# Substitutions in a minibinder against a bacterial DUF1840 domain-containing protein

The target is a bacterial DUF1840 domain-containing protein: MLVTFKTDSYADITMFGEDALTMLKMMGHSETVPGAILAADVPQALHWLTTALNIQKEISPPVENKDEDTNEPVVSMINRGLPLIELLTAAAKAGCNVMWE

The starting design is a 64-residue minibinder: MRFFLIFKFGNYVLKKIDDNGRETLLPLPAKTLKEAKIQFIKYARELGPDKKDVELYQGLYYEN

The predicted pose of the binder on its target:
């Protein structure tokens, strides 16, 4: 299932529904589709998403040795979250609402 | 409408540009270019309109 995040200040970001719900949870929002956050709330959502993804990164072993299976899900989640982080950053800078559907 | 297979954010990404120039990015879960091309066609058909003016650019384009 696909979910698309939209704001006036960035390209649309489409992601798989499972990833989208995880991102919404990390943003501190209910896991509901469709939904929206007001421009005033975007900086906090961006902060929480970035913090949650960085915490997962720091929990991962610092060595990239034989434990890549343990690290790969965290690295993959961070990579899949980067486009949404850029969308939220642009929206916060421009003072735009964000919606998804 | 045009669809591009690109590599960005450390991922293979489907990039859609509609006739108004609006961009949509879909990070693909593919780990290889072969998988990415298959997924690109699949999702371009799901995201594209029923119109016949859809162009698919399957050559890998690097951005960022």

All structures and binding effects described here are computed rather than measured, and they may be mistaken.

## Trial 1: Glu23Ile and Pro29Tyr

In the starting binder, Glu23 on the third strand pairs its backbone with target Asp12, and loop residue Pro29 rests against target Phe16. Together, Glu23Ile and Pro29Tyr are predicted to strengthen binding, and this design becomes the reference, the best so far on which later trials build.

Ile23 keeps the pairing and adds contact with target Ala11. Tyr29 lies against target Phe16, Asp19 and Arg80, hydrogen bonding to Asp19. Broader packing and the removal of a negative charge near target Asp12 could both contribute.

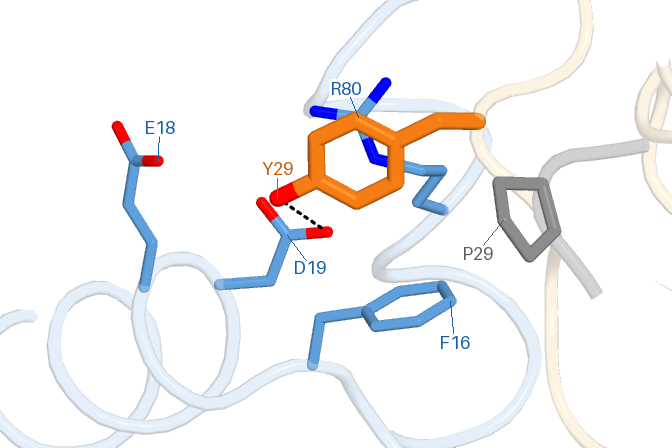
Pro29Tyr beside target Phe16, Asp19 and Arg80, with the old side chain gray, the new one orange and target residues blue. Throughout, dashed lines are the polar contacts of just the one model drawn; the text follows the consensus of the predictions, so the two can differ.

## Trial 2: Phe9Trp and Asn11Met

Binder Phe9, in a loop, touches Leu82, Pro83 and Glu86 on a target helix. Asn11, on the binder's second strand, contacts target Asn79 and Arg80 and hydrogen bonds to the Asn79 backbone. The variant is a better predicted binder, so both substitutions are kept.

Trp9 preserves the packing and hydrogen bonds to target Glu86, with a further backbone hydrogen bond to target Asn79. Met11 gives up the asparagine's hydrogen bond but reaches target Pro83. The larger side chains probably cover the helix more fully.

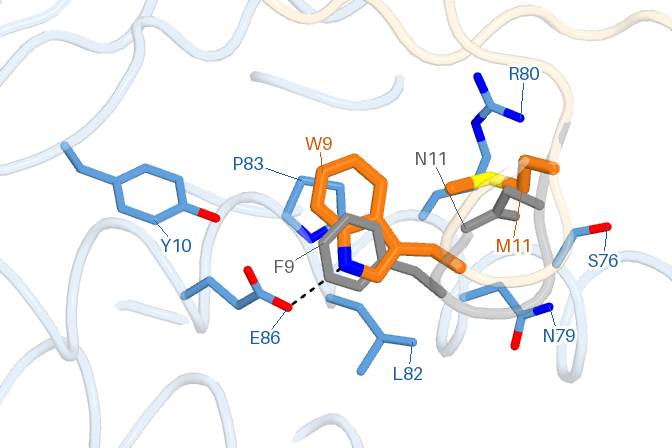
Phe9Trp and Asn11Met with target Asn79, Arg80, Leu82, Pro83 and Glu86.

## Trial 3: Ile23Val and Tyr43Phe

Binder Ile23 touches target Ala11 and pairs with target Asp12, while Tyr43 on the binder's helix meets target Leu2 and Phe16. Predicted binding is essentially unchanged, and the reference stands. Both smaller residues keep these contacts, suggesting that the lost methyl and hydroxyl groups contribute little.

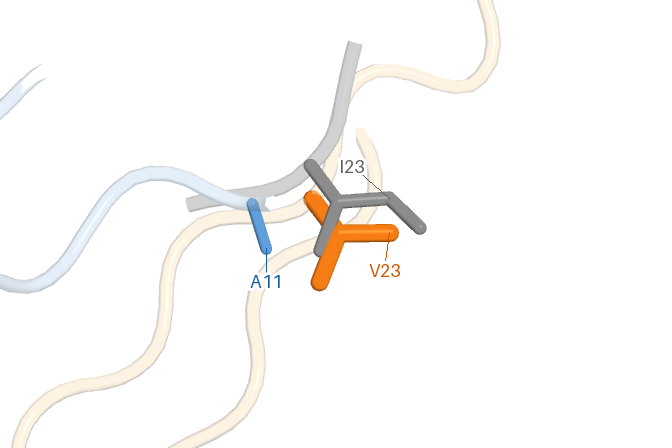
Ile23Val next to target Ala11.

## Trial 4: Trp9Tyr and Val13Ile

Binder Trp9 covers target Leu82, Pro83 and Glu86, whereas Val13 on the binder's second strand has no lasting target contact. The pair is expected to hurt binding and is dropped. Tyr9 makes the same kinds of contact as tryptophan, and Ile13 still makes none, so the contacts do not explain the loss.

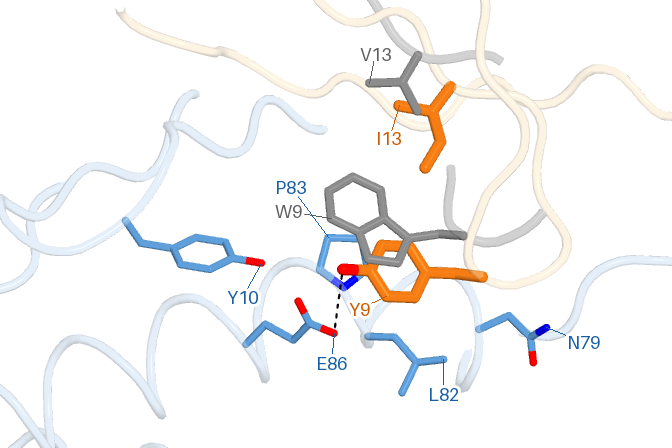
Trp9Tyr and Val13Ile, shown with target Asn79, Leu82, Pro83 and Glu86.

## Trial 5: Trp9Ile and Leu28Asp

Binder Trp9 lies on the target helix, and binder Leu28, in a loop, forms a backbone hydrogen bond with target Arg80. The variant is predicted to bind far more weakly and is discarded. It cannot be placed reliably on the target. Losing the broad indole ring or introducing a carboxylate at the interface might be responsible.

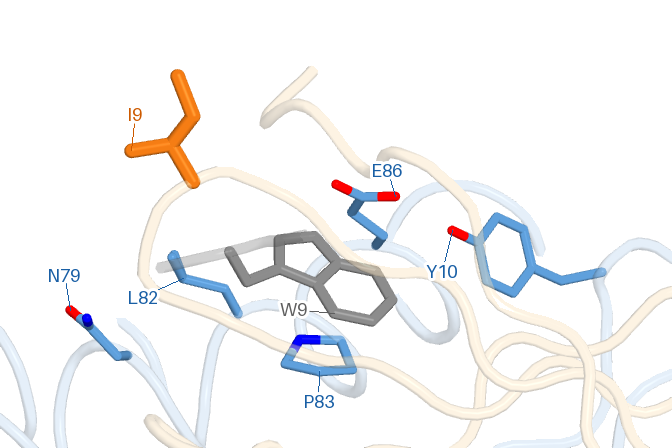
Trp9Ile laid onto the reference pose, near target Leu82, Pro83 and Glu86.

## Trial 6: Pro27Lys and Tyr29Ile

Pro27, late in the binder's third strand, has a backbone hydrogen bond with target Arg80, and binder Tyr29 spans target Phe16, Asp19 and Arg80. Replacing both gives a much poorer predicted binder, which is set aside. No dependable binding arrangement emerges. Lysine may be repelled by target Arg80, and it lacks the ring that restrains proline's backbone.

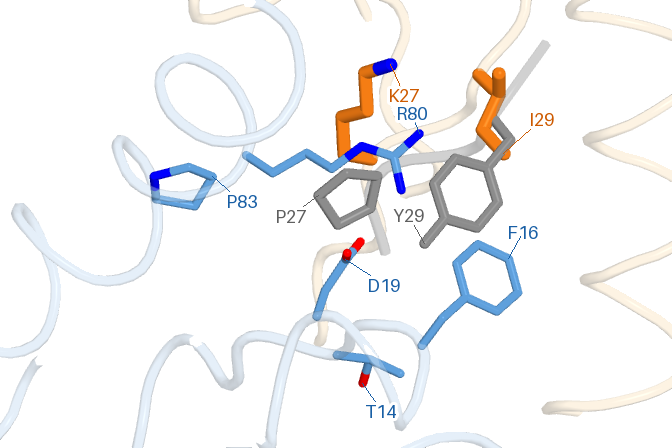
Pro27Lys and Tyr29Ile with target Phe16, Asp19 and Arg80.

## Trial 7: Leu25Asn and Tyr29Val

Binder Leu25 pairs its backbone with target Asp12 and Thr14 and touches target Ile13, while binder Tyr29 hydrogen bonds to target Asp19. The substitutions leave predicted binding about level, so the reference is retained.

Asn25 keeps only the backbone pairing, and Val29 touches only target Phe16. The contacts do not explain why these losses cost so little. Tolerance of valine here does suggest that Pro27Lys was the larger problem in trial 6.

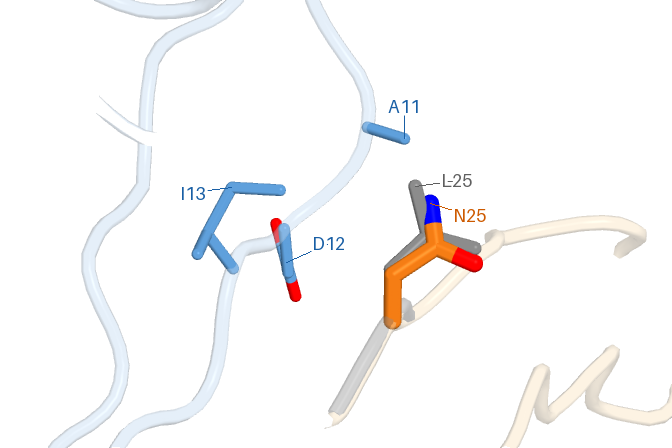
Leu25Asn alongside target Ala11, Asp12 and Ile13.

## Trial 8: Thr24Pro and Glu46Gln

Thr24 on the binder's third strand rests against target Asp12, and Glu46 on the binder's helix grazes target Leu2. The combination is predicted to weaken binding greatly and is rejected.

Gln46 contacts target Leu2 and hydrogen bonds to the backbone of target Met1. However, Pro24 hardly reaches target Asp12, and binder Ile23 loses both its packing and its backbone pairing. Proline fits poorly within a regular strand and probably distorts this one.

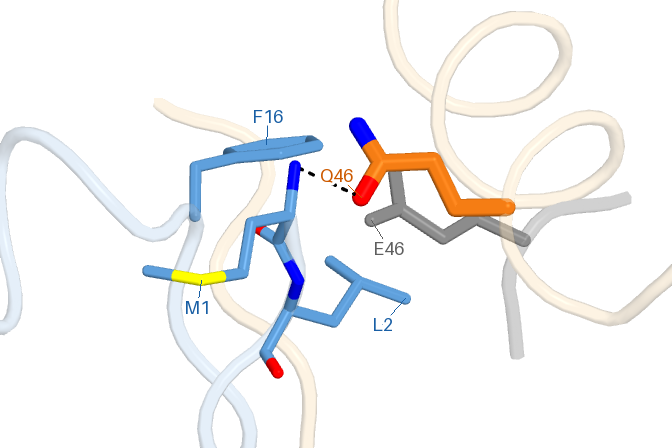
Glu46Gln near target Met1, Leu2 and Phe16, with the old binder laid onto the new pose.

## Trial 9: Ile23Arg and Leu26Tyr

On the binder's third strand, Ile23 contacts target Ala11 and Asp12, and Leu26 lies against target Thr14 and Phe16. This variant is predicted to bind more weakly and is not kept. Arg23 preserves the isoleucine's contacts, but Tyr26 loses target Phe16, as does binder Tyr43. The backbone bond from binder Pro27 to target Arg80 also disappears, suggesting that the bulkier ring displaces its neighbors.

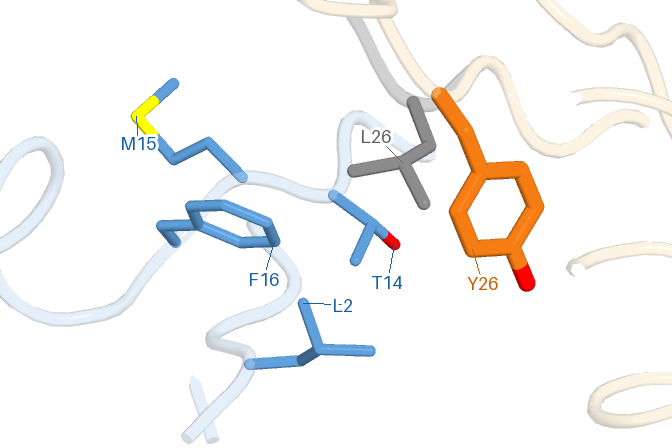
Leu26Tyr among target Leu2, Thr14, Met15 and Phe16.

## Trial 10: Met11Glu and Leu28Asp

Binder Met11 lies across target Asn79, Arg80 and Pro83, and binder Leu28 has a backbone bond to the same arginine. The substitutions are expected to hurt severely, and neither is adopted. The modelled placement becomes uncertain. Although acids might seem suited to an arginine's surroundings, the cost of stripping water from them may outweigh any attraction.

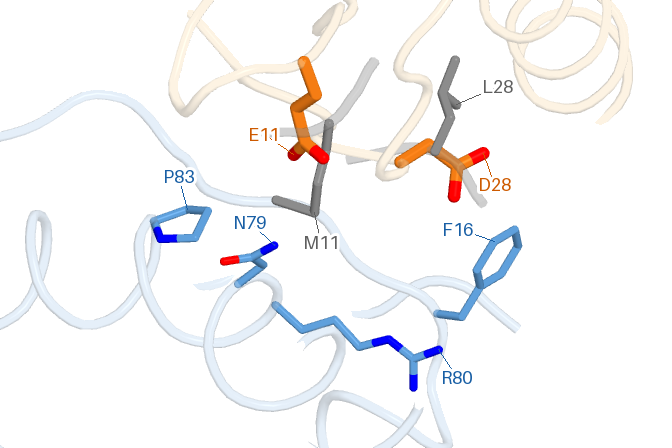
Met11Glu and Leu28Asp with target Phe16, Asn79, Arg80 and Pro83.

## Trial 11: Pro27Arg and Leu47Phe

Binder Pro27 engages target Arg80 through a backbone hydrogen bond, while Leu47 on the binder's helix only brushes target Leu2. The result is a far poorer predicted binder, leaving the reference in place.

Phe47 packs against target Leu2. Arg27 forms a salt bridge with target Asp19 but brings its positive charge close to target Arg80, and binder residues 26, 28 and 29 each lose contacts. As with lysine, repulsion or a loosened backbone may be the cause.

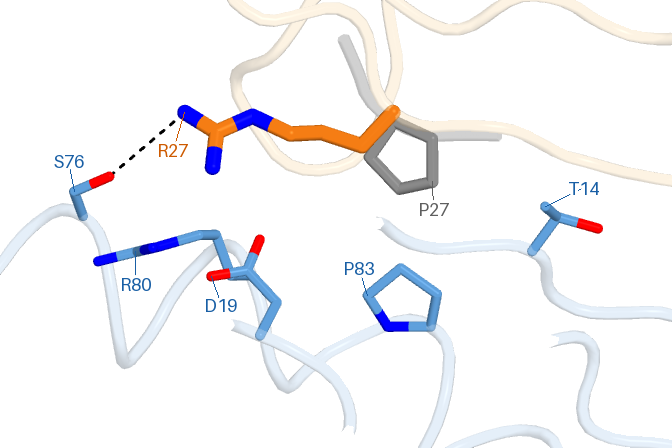
Pro27Arg near target Thr14, Asp19 and Arg80.

## Trial 12: Leu25Ile and Leu26Tyr

Binder Leu25 pairs with the target strand and touches its Ile13, and binder Leu26 meets target Thr14 and Phe16. These substitutions are predicted to weaken binding sharply and are dropped. Ile25 keeps the leucine's contacts, but Tyr26 again misses target Phe16, and binder Pro27 and Leu28 lose their bonds to target Arg80. The resemblance to trial 9 implicates Tyr26, although it is not tested alone.

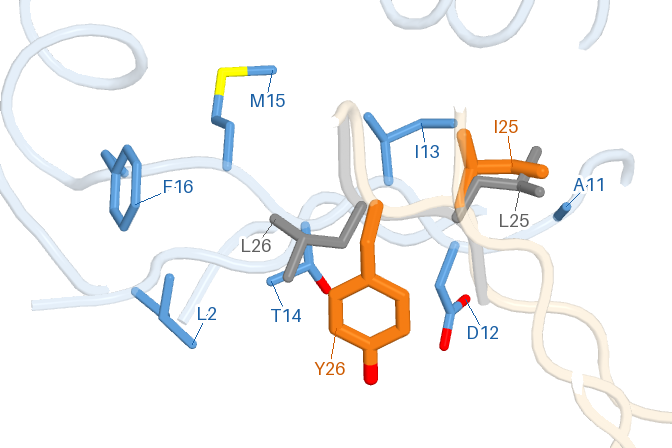
Leu25Ile and Leu26Tyr beside target Ile13, Thr14 and Phe16.

## Trial 13: Leu25Tyr and Lys37Arg

The side chain of binder Leu25 contacts target Ile13, while Lys37 on the binder's helix has no persistent target partner. The variant is predicted to bind more tightly and becomes the reference. Tyr25 retains the backbone pairing and covers target Ala11 as well as Ile13. Because Arg37 makes no stable contact either, the wider ring is the likelier, though unproven, source of the gain.

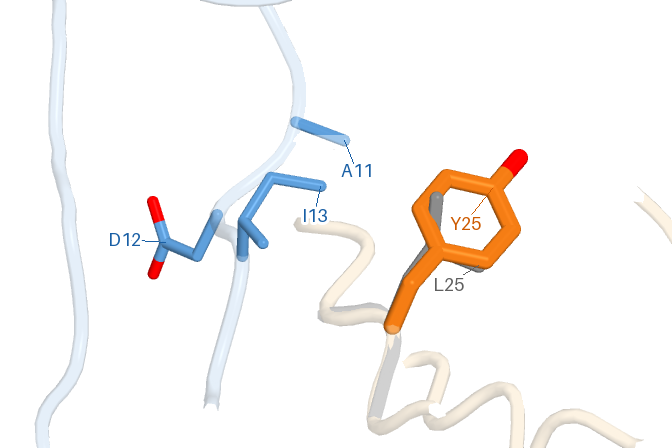
Leu25Tyr alongside target Ala11, Asp12 and Ile13.

## Trial 14: Arg22Trp and Tyr25Asn

Arg22 on the binder's third strand forms a salt bridge with target Asp12 and hydrogen bonds to the backbones of target Thr7 and Tyr10. Binder Tyr25 covers target Ala11 and Ile13. Replacing them is expected to hurt, and the reference stays.

Trp22 finds no lasting contact, and Asn25 keeps only its backbone pairing. Either the lost polar interactions or the lost aromatic packing could account for the decline.

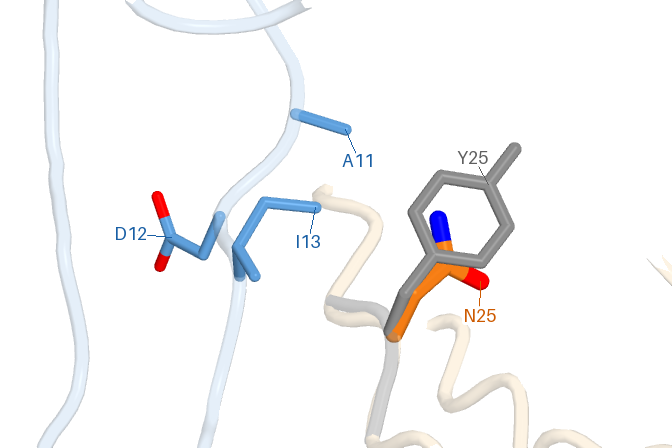
Tyr25Asn alongside target Ala11, Asp12 and Ile13.

## Trial 15: Trp9Ile and Leu26Asp

Binder Trp9 sits on target Leu82, Pro83 and Glu86, and binder Leu26 on target Thr14 and Phe16. The variant is predicted to bind much more weakly and is abandoned. Like the earlier Trp9Ile design, it has no trustworthy placement. Removing hydrophobic surface from both the helix and strand contacts plausibly leaves too little to hold it.

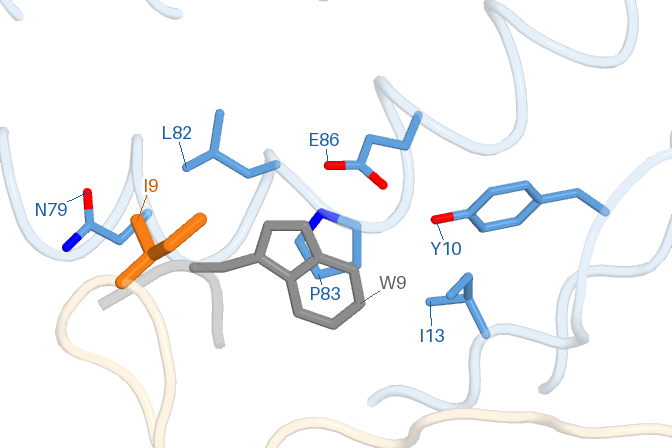
Trp9Ile laid onto the reference pose, with target Ile13, Leu82, Pro83 and Glu86.

## Trial 16: Lys8Arg and Gly48Ala

Lys8 on the binder's first strand scarcely reaches target Glu86, and binder Gly48, in a loop, has no regular target contact. The pair is predicted to strengthen binding, and both enter the reference. Arg8 forms a salt bridge with target Glu86, probably aided by its longer reach. Ala48 gains no contact but could help by stiffening its loop.

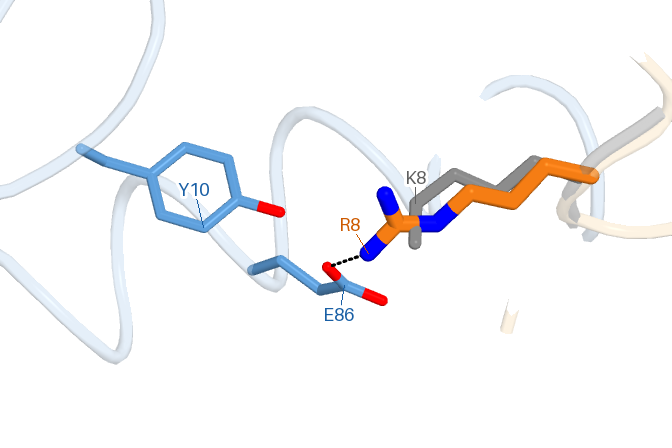
Lys8Arg with target Tyr10 and Glu86.

## Trial 17: Arg8Met and Tyr29Phe

Binder Arg8 bridges to target Glu86, and binder Tyr29 hydrogen bonds to target Asp19. The variant is a poorer predicted binder and is not carried forward.

Both interactions vanish, as does a salt bridge between binder Lys31 and target Glu72. Phe29 extends its packing to target Glu18 and Met77, and new contacts form around target Pro73, Val75 and Ser76. These apparently fail to offset the polar losses.

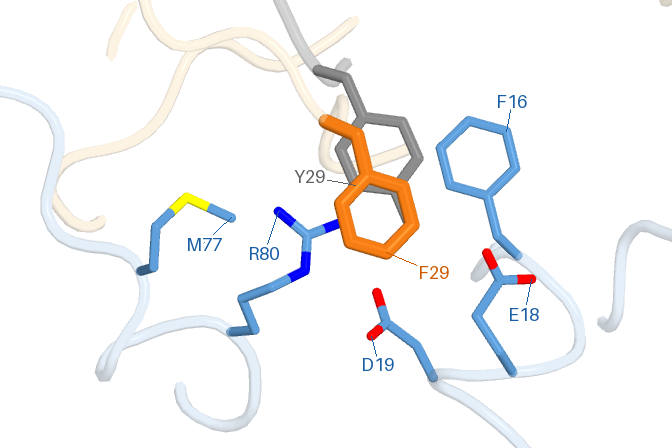
Tyr29Phe among target Phe16, Glu18, Asp19, Met77 and Arg80.

## Trial 18: Asn20Arg and Tyr43Met

Binder Asn20, in a loop, lacks a consistent target contact, and binder Tyr43 touches target Phe16. The substitutions make little difference to predicted binding and are not retained. Arg20 finds no partner, while Met43 meets target Leu2 and Phe16. Together with trial 3, this suggests that position 43 accepts various large hydrophobic side chains.

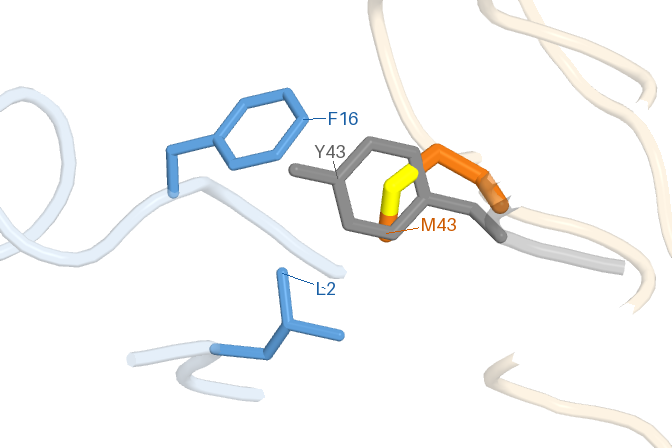
Tyr43Met next to target Leu2 and Phe16.

## The final design and what the target favors

The best design is that of trial 16, a far better predicted binder than the start, with a confidently modelled interface. It carries Lys8Arg, Phe9Trp, Asn11Met, Glu23Ile, Leu25Tyr, Pro29Tyr, Lys37Arg and Gly48Ala.

Its sequence is: MRFFLIFRWGMYVLKKIDDNGRITYLPLYAKTLKEARIQFIKYARELAPDKKDVELYQGLYYEN

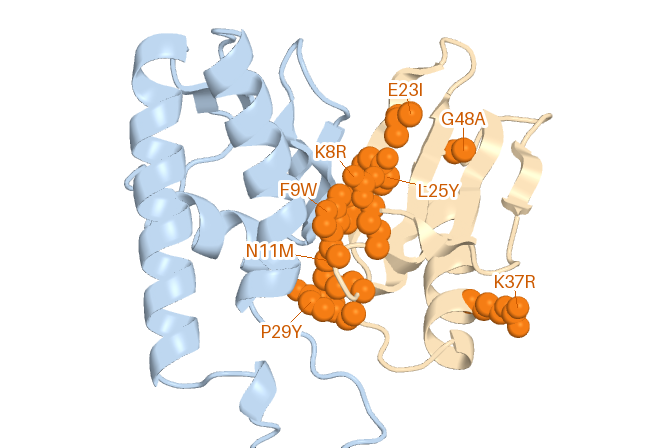
The final complex, with the target pale blue, the binder pale orange and side chains that differ from the start as orange spheres.

The predictions favor a binder strand that pairs with target Asp12 and Thr14 through the backbones of binder positions 23 and 25. Along that strand they favor arginine at 22 for target Asp12, isoleucine or valine at 23, tyrosine at 25 over target Ala11 and Ile13, and leucine at 26 against target Phe16.

Against the target helix, the preferred binder residues are Arg8 and Trp9 for target Glu86, with Trp9 and Met11 covering target Pro83. Binder Pro27 and Leu28 hold target Arg80 through backbone hydrogen bonds, and binder Lys31 pairs with target Glu72. Tyrosine at binder position 29 reaches target Asp19, although valine is tolerated in one combination, and position 43 appears to need only hydrophobic bulk.

The predictions disfavor proline at binder position 24, positive charge at 27, tyrosine at 26, acids at 11, 26 or 28, and smaller replacements for Trp9. Because every trial changes two residues, each of these preferences remains an inference.